# A nanobody against a bacterial antibiotic biosynthesis monooxygenase

The nanobody covers a surface of this monooxygenase where helices meet β-strands. All structures and binding effects described here are predicted by computation, not measured.

Target: MNIEYGFQATMTAKEGKADELVELLLSGPTVGPSAHEGCLVFLVSRSATQPDVVHLVEGWVSEEVHHAVFDDPESQGYIARFAELVADSTYADFVPLGGKAILAQATSVSATGR

Starting nanobody: QWQLVESGGGLVQAGGSLRLSCTASGFTVSKVYMGWYRQTAGNEREWVAFIFSTGGIYYADSVKGRFTISRDNAKNTVYLQMNSLKPEDTAVYYCAAGTYGQYYGFAYWGQGTPVTVSS

Folding the sequences together gives this model.
């Protein structure tokens, strides 16, 4: 597995918008830039202690592939939707070194699990 | 270090115009997406306009037809031309920038420049 570029985003939702923010993020692999075959990791997590805080980890085959989807007009419209939902965000870029991760080509999580 | 410095705010009468500037250092404005936000006291920041590296431009409905975002790559500066100003446009205006793939909100913000529109 070749994850060459990654980052984490930490988002604080606008008042009353956290559920909508999570819904939009979880649609990402279907309707957003993360549907691209070069996206290998797209993990959405709710903070266990802060109900308005959402964490996202992304992993990509390369920085160049990730940046190329940024210029898609559909990506620009997707960004505008987050502007209505997110009050604040911070980012931490990663240099992936290896380890174990869920593959982007893996089937969606089985519905049998809950 | 990425820095954004806003200027051009002030007091203007309703119906008037102002041009805000946002000068960047530490990065090239044509290689990132940039935006303007505004904030009134006691409220969350509200987006106003975005400009993308490829030149794509988006406006909030409340400012369409009155505000224009533009970019001058030679000066590493983004502008917000505000025309037909209304008292409801009174706010602190912030410039913001994001690197590629920061789709979930801007990571970098200027200090803000206050705009007051008097009736």
């Amino acid at each position: 597995m070749n994850i060459e570029y990654g980052f984490q985003a930490t988002m604080t939702a606008k008042e009353g918008k956290a559920d909508e923010l999570v819904e939009l993020l979880l649609s990402g692999p279907t309707v957003g830039p993360s549907a691209h075959e070069g996206c290998l990791v797209f993990l959405v997590s709710r903070s266990a202690t802060q109900p308005d805080v959402v964490h996202l980890v992304e992993g990509w085959v390369s920085e160049e592939v990730h940046h190329a989807v940024f210029d898609d007009p559909e990506s620009q419209g997707y960004i505008a939707r987050f502007a209505e939902l997110v009050a604040d965000s911070t980012y931490a870029d990663f240099v992936p070194l290896g380890g174990k991760a869920i593959l982007a080509q893996a089937t969606s999580v089985s519905a049998t699990g809950r | 270090q990425w820095q954004l410095v806003e200027s051009g705010g002030g007091l203007v009468q309703a119906g008037g115009s102002l041009r805000l500037s946002c000068t960047a250092s530490g990065f090239t404005v044509s290689k990132v997406y940039m935006g303007w936000y505004r904030q009134t006291a006691g409220n969350e920041r509200e987006w106003v306009a975005f400009i993308f590296s490829t030149g794509g431009i988006y406006y909030a409905d409340s400012v369409k037809g009155r505000f224009t975002i533009s970019r001058d790559n030679a000066k590493n500066t983004v502008y917000l031309q505000m025309n037909s100003l209304k008292p409801e446009d009174t706010a602190v205006y912030y410039c913001a920038a994001g690197t590629y793939g920061q789709y979930y909100g801007f990571a970098y913000w200027g200090q803000g420049t206050p705009v007051t529109v008097s009736s």

Numbering runs sequentially along each chain, without an antibody scheme. Mutations are always in the binder, and their contact partners belong to the target. Each trial is compared with the reference, the best design so far, and its mutations carry forward only if it becomes the new reference.

## The helical rim and the CDR3 flank

Trial 1 is p.Thr54Asn + p.Ala107Pro. Thr54 in CDR2 hydrogen-bonds to target Gln76, and Ala107 in CDR3 rests on Tyr91. Following these mutations, the complex is predicted to be more stable, making this the reference. Both contacts persist, and Asn54 adds a bond to the Asp71 backbone. That bond or a stiffer proline-bearing loop may help.

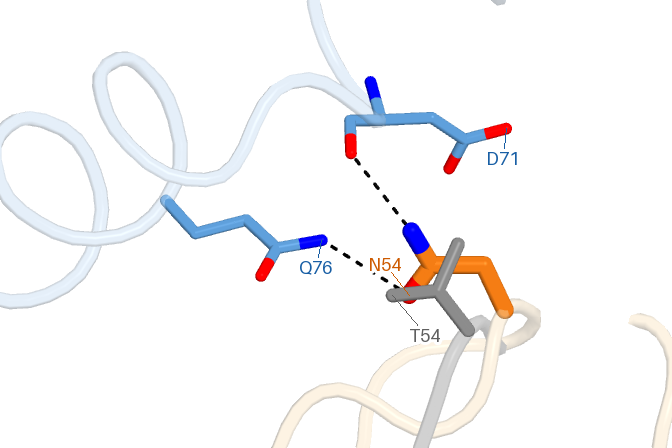
The p.Thr54Asn site, with the old side chain gray, the new orange, and target Asp71 and Gln76 blue. Only one of the repeated predictions is pictured each time, with dashes for its possible hydrogen bonds; only those that persist from model to model count as bonds in the text.

Trial 2, p.Gln102Thr + p.Tyr103Trp + p.Pro107Ala, alters CDR3, where Gln102 and Pro107 touch target Tyr91 and Tyr103 covers Phe70 and Ile79. This binder is predicted to underperform the reference. Packing partners are unchanged and the Thr102 backbone bonds to Tyr91, but binder Tyr104 loses its backbone bond to Ser89, suggesting a shifted loop.

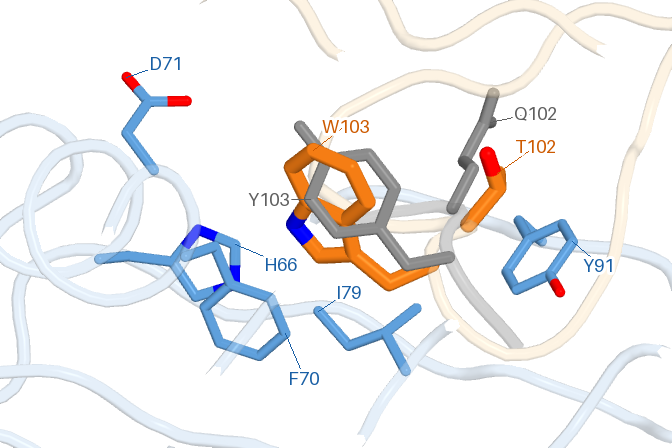
Mutations p.Gln102Thr + p.Tyr103Trp beside target Phe70, Ile79 and Tyr91.

Trial 3, p.Asn54Asp + p.Gln102Thr, replaces the amide bridging target Asp71 and Gln76 and the one against Tyr91. Predicted affinity comes out behind the reference. Thr102 still meets Tyr91, but Asp54 only grazes its partners, perhaps repelled by the negative Asp71.

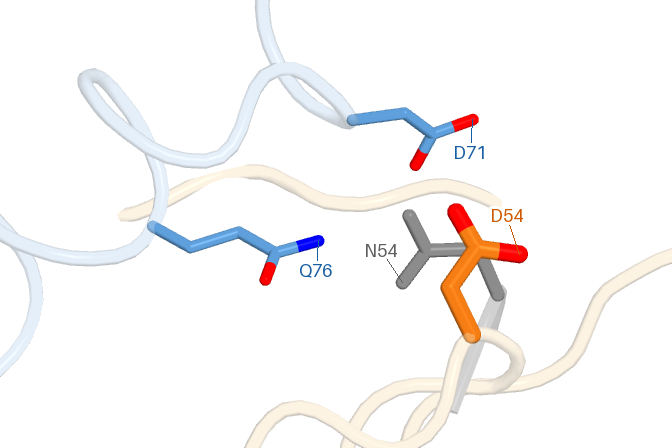
Mutation p.Asn54Asp beside target Asp71 and Gln76.

## The pocket and its surroundings

Trial 4 is p.Tyr100Phe + p.Tyr104Phe. In CDR3, Tyr100 touches target His67 and bonds to Asp71, while Tyr104 sits among Met11, Leu25, Leu56 and Phe82 and bonds to Glu58. With these mutations, the modelled complex is less stable. Both hydroxyl bonds disappear, and Phe104 packs only against Phe82 and Ala83. The hydroxyl may be what seats this ring in the pocket.

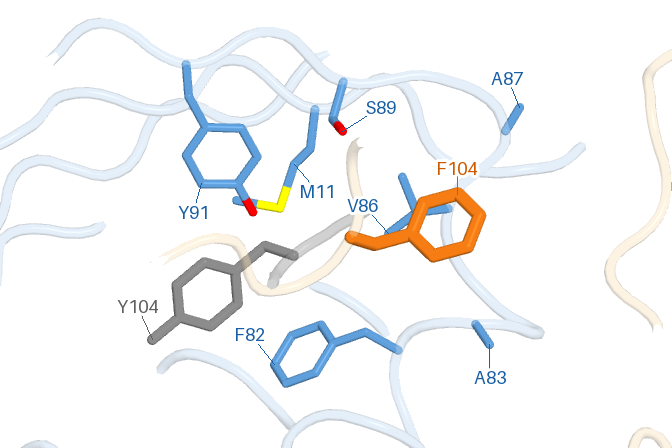
Mutation p.Tyr104Phe with target Met11, Phe82 and Ala83.

Trial 5 is p.Tyr58Leu + p.Gly101Ser. Tyr58 in CDR2 contacts target Pro73, Gln76, Gly77 and Ala80, while Gly101 in CDR3 skims Phe7 and its neighbors. This binder is predicted to outperform the reference and replaces it. Leu58 keeps only Gln76, but Ser101 meets Phe7 and hydrogen-bonds to Asp93, plausibly outweighing that loss.

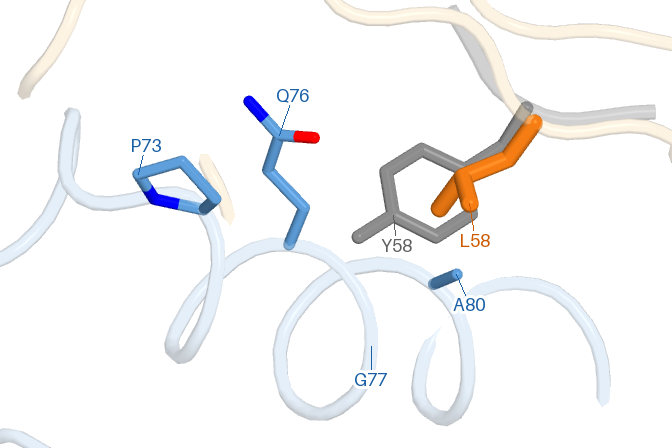
Mutation p.Tyr58Leu with target Pro73, Gln76, Gly77 and Ala80.

Trial 6, p.Phe52Ile + p.Tyr104Leu, replaces the CDR2 ring lying on target Gln76 and Ile79, along with the pocket tyrosine. Computed affinity falls behind the reference. Ile52 loses Ile79, and Leu104 no longer reaches Leu25, Leu56 or Glu58. Both side chains are probably too short.

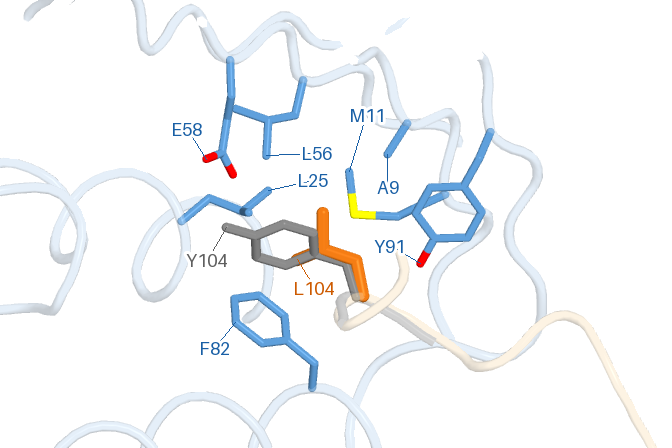
Mutation p.Tyr104Leu with target Met11, Leu25, Leu56 and Glu58.

## The patch around target Phe70 and Ile79

Trial 7 is p.Asn54Asp + p.Tyr103Trp + p.Phe106Met. Asn54 bridges target Asp71 and Gln76, Tyr103 covers Phe70 and Ile79, and Phe106 in CDR3 brushes Ser89. Following these mutations, the predicted complex is more stable, and the variant becomes the reference. Asp54 keeps only Gln76, Met106 makes no lasting contact, and Trp103 extends to Pro33, Ser75 and Tyr78. Wider packing may help, but Asp54 and Trp103 also occur in earlier losing variants, so credit remains unclear.

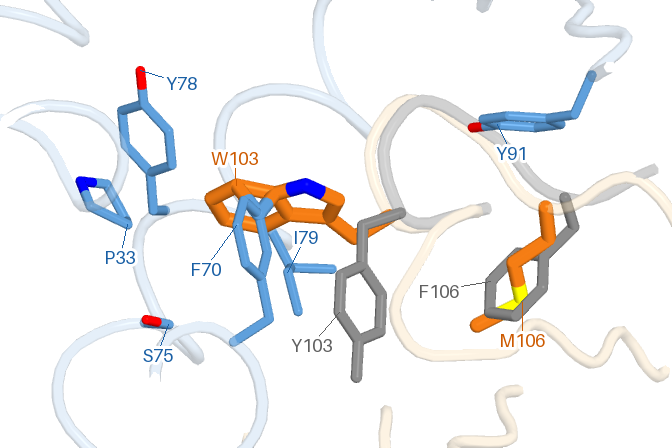
Mutations p.Tyr103Trp + p.Phe106Met with target Pro33, Phe70, Tyr78 and Ile79.

Trial 8 is p.Phe52Ser + p.Ser101Asn + p.Trp103Lys. Phe52 lies on target Gln76 and Ile79, Ser101 on Phe7, and Trp103 across the patch. This binder is predicted to underperform the reference by far. Ser52 shifts to Asp71, Asn101 bonds to Asp93, and Lys103 bonds to His66 but covers less of the patch. Polar contacts apparently fail to repay the lost packing.

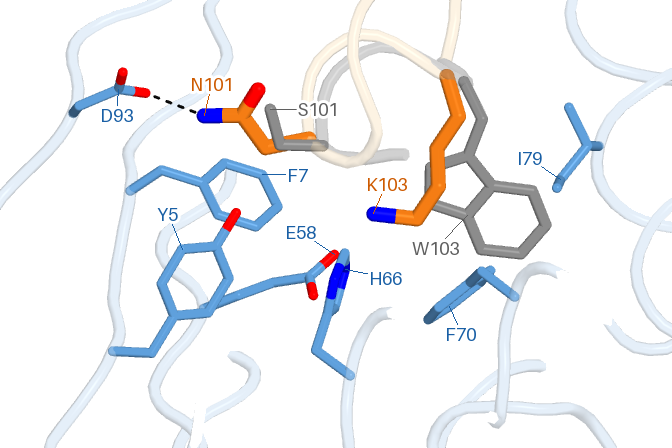
Mutations p.Ser101Asn + p.Trp103Lys with target His66, Phe70 and Asp93.

Trial 9 is p.Tyr33Ile + p.Asp54Asn + p.Trp103Ala. Tyr33 in CDR1 touches target Ile79, Asp54 bonds to Gln76, and Trp103 spans the patch. Predicted affinity comes out ahead, giving a new reference. Ile33 meets Phe70, Asn54 regains Asp71, and Ala103 still reaches Phe70 and Ile79. Bulk at 103 seems dispensable alongside these changes.

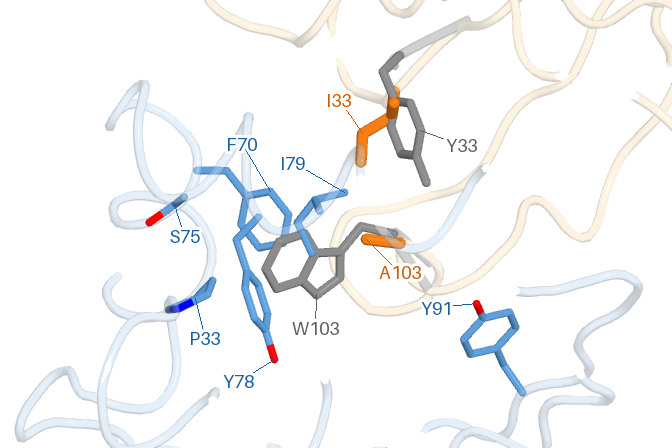
Mutations p.Tyr33Ile + p.Trp103Ala with target Pro33, Phe70 and Ile79.

## The strand edge

Trial 10 is p.Phe52Tyr + p.Gly105Asp. Phe52 contacts target Gln76 and Ile79, and the backbone of Gly105 in CDR3 bonds to Tyr91. After these mutations, the complex is predicted to be far less stable. No reliable binding geometry emerges, so contacts cannot explain the result.

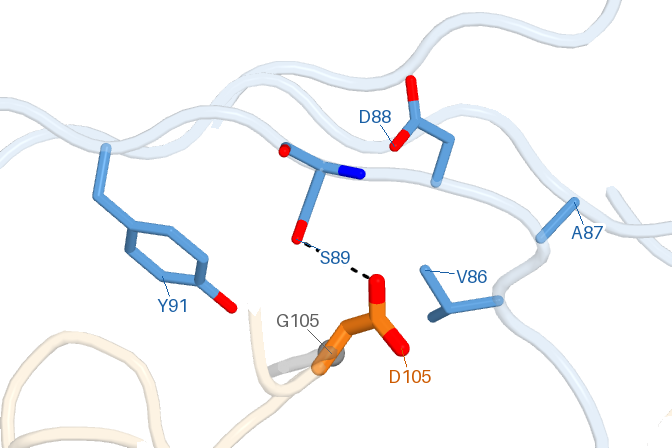
The p.Gly105Asp site with target Val86, Asp88, Ser89 and Tyr91.

Trial 11, p.Gly105Thr + p.Pro107Ser, changes two residues that contact target Tyr91. The modelled binder greatly underperforms the reference. Thr105 keeps its backbone bond and presses against Val86, Asp88 and Ser89, while Ser107 hardly reaches Tyr91. Binder Tyr104 loses its bond to Ser89, suggesting that a side chain at 105 crowds the strand.

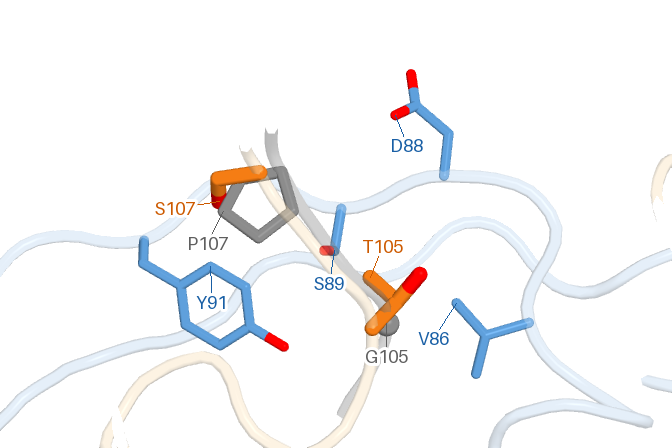
Mutations p.Gly105Thr + p.Pro107Ser along target Val86, Asp88, Ser89 and Tyr91.

Trial 12 is p.Gln102Ile + p.Ala103Met. Gln102 lies against target Tyr91 and makes a backbone bond to it, while Ala103 touches Phe70 and Ile79. Expected affinity comes out far behind the reference. Met103 gains hydrophobic partners, but Ile102 moves to Ile79, and binder Ser101 and Tyr104 lose their respective bonds to Asp93 and Tyr91. The extra packing may pull CDR3 out of position.

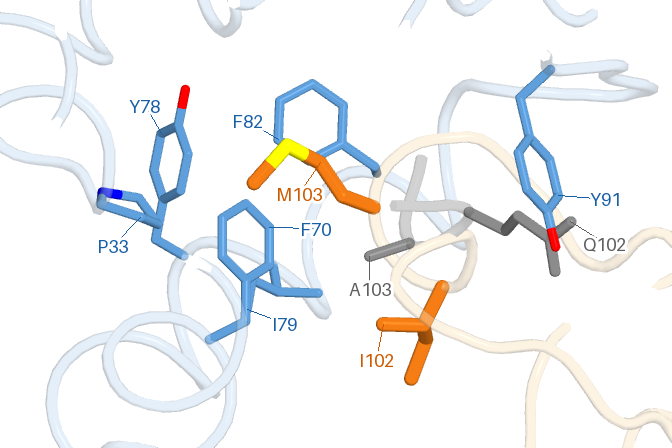
Mutations p.Gln102Ile + p.Ala103Met with target Phe70, Ile79 and Tyr91.

## The CDR2 and CDR3 contact faces

Trial 13 is p.Asn54Asp + p.Gly56Thr + p.Pro107Ala. Asn54 bridges target Asp71 and Gln76, Gly56 in CDR2 grazes Gln76, and Pro107 rests on Tyr91. Following these mutations, the computed complex is less stable. Thr56 bonds to Gln76 and Ala107 retains Tyr91, but Asp54 sits near the like-charged Asp71. Repulsion or a looser CDR3 could be responsible.

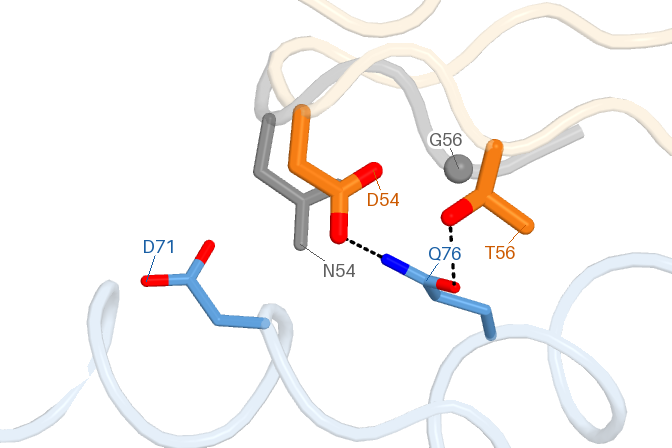
Mutations p.Asn54Asp + p.Gly56Thr beside target Asp71 and Gln76.

Trial 14, p.Phe52Leu + p.Tyr100Thr + p.Tyr104Ile, replaces the rings on target Gln76 and Ile79, on His67 and Phe70, and in the pocket, respectively. This binder is predicted to fall far short of the reference. It cannot be placed on the target with confidence, so lost aromatic packing is only a possible cause.

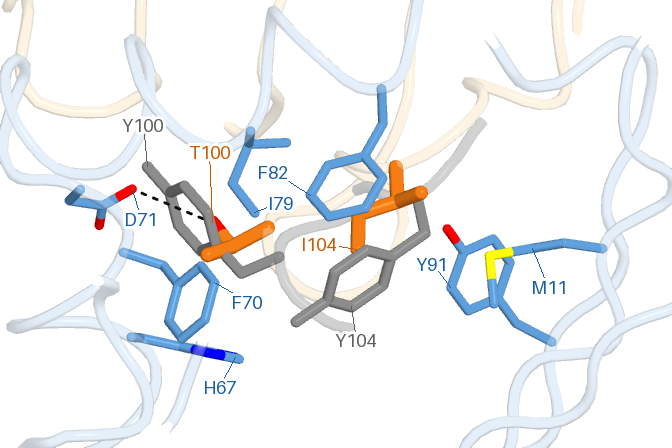
The p.Tyr100Thr + p.Tyr104Ile sites with target Met11, His67, Phe70 and Phe82.

Trial 15 is p.Ser101Gly + p.Gln102Asp + p.Ala103Trp. Ser101 contacts target Phe7 and Asp93, Gln102 holds Tyr91, and Ala103 touches Phe70 and Ile79. Predicted affinity trails the reference. Trp103 adds Pro33, but Gly101 loses the Asp93 bond and Asp102 the backbone bond to Tyr91, which probably cost more than the ring returns.

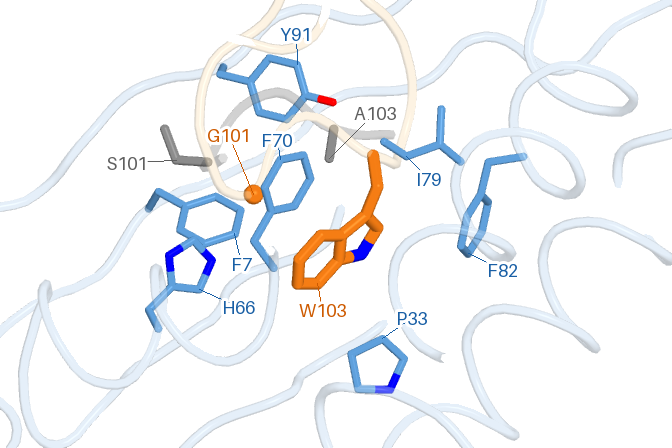
Mutations p.Ser101Gly + p.Ala103Trp with target Phe7, Pro33 and Phe70.

Trial 16, p.Ser101Phe + p.Tyr104Arg, replaces the hydroxyl-bearing residues bonded to target Asp93 and Glu58. With these mutations, the modelled complex is far less stable. Phe101 touches Asp93 without bonding, and Arg104 forms a salt bridge with Glu58 but loses Leu25 and Ser89. Burying a charge in this mostly hydrophobic pocket is likely costly even when it is paired.

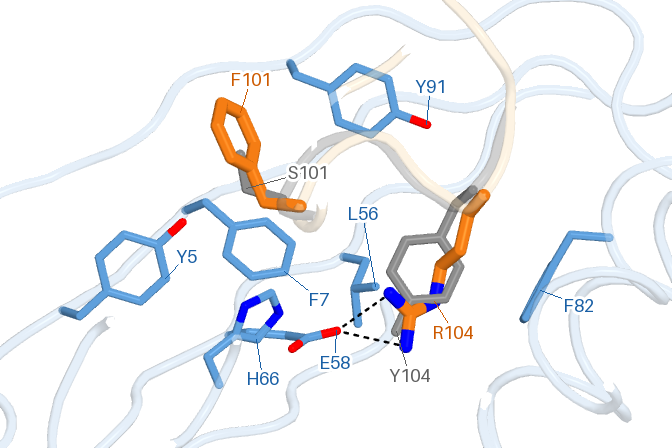
Mutations p.Ser101Phe + p.Tyr104Arg with target Phe7, Leu56 and Glu58.

Trial 17 is p.Phe52Tyr + p.Gly56Arg + p.Tyr100Asn. Phe52 lies on target Gln76 and Ile79, Gly56 brushes Gln76, and Tyr100 covers His67 and Phe70. Computed affinity comes out far behind the reference. Arg56 bonds to Gln76 and Asn100 to His67 and Asp71, but Tyr52 loses Ile79 and binder Asn54 loses its Gln76 bond. The larger CDR2 residues may displace that loop.

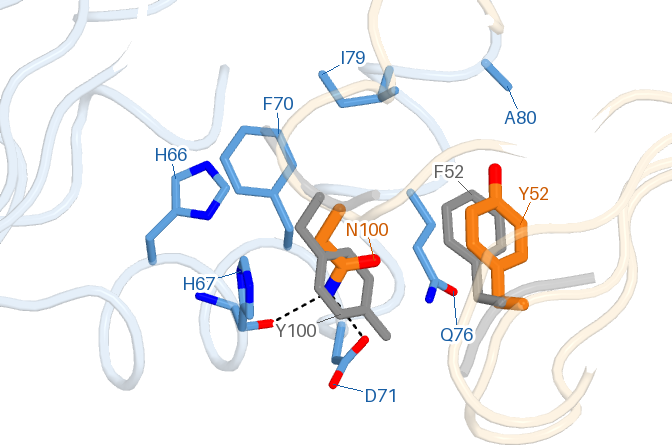
Mutations p.Phe52Tyr + p.Tyr100Asn with target His67, Asp71, Gln76 and Ile79.

## The whole interface

The best design is the trial 9 variant, predicted to bind far better than the start. It carries p.Tyr33Ile + p.Thr54Asn + p.Tyr58Leu + p.Gly101Ser + p.Tyr103Ala + p.Phe106Met + p.Ala107Pro.

Final nanobody: QWQLVESGGGLVQAGGSLRLSCTASGFTVSKVIMGWYRQTAGNEREWVAFIFSNGGILYADSVKGRFTISRDNAKNTVYLQMNSLKPEDTAVYYCAAGTYSQAYGMPYWGQGTPVTVSS

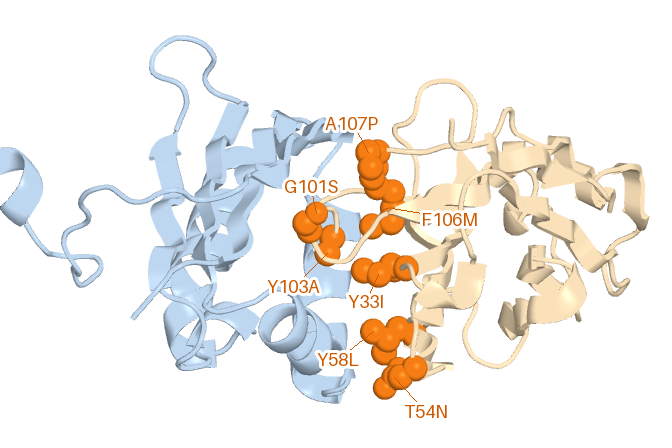
The final complex, with the target pale blue, the binder pale orange, and side chains that differ from the start as orange spheres.

Mutations always come in groups here, so preferences at single positions are inferences. The predictions favor a CDR3 anchored by Tyr104, whose ring fills the hydrophobic pocket while its hydroxyl meets target Glu58. Around it they favor Gln102 and a bare Gly105 for backbone bonds to target Tyr91, Pro107 against that residue, a small polar Ser101 toward Asp93, and an aromatic Tyr100 over His67 and Phe70. Alanine suffices at binder position 103, with a hydrophobic Ile33 sharing the patch.

In CDR2, the predictions favor Phe52 against target Ile79 and a neutral Asn54 bridging Asp71 and Gln76. They disfavor shortened or charged residues at 104, side chains at 105, replacement of Phe52 and, in most combinations, an acid at 54. They also weigh against extra packing gained at the expense of CDR3's backbone bonds to the target strand.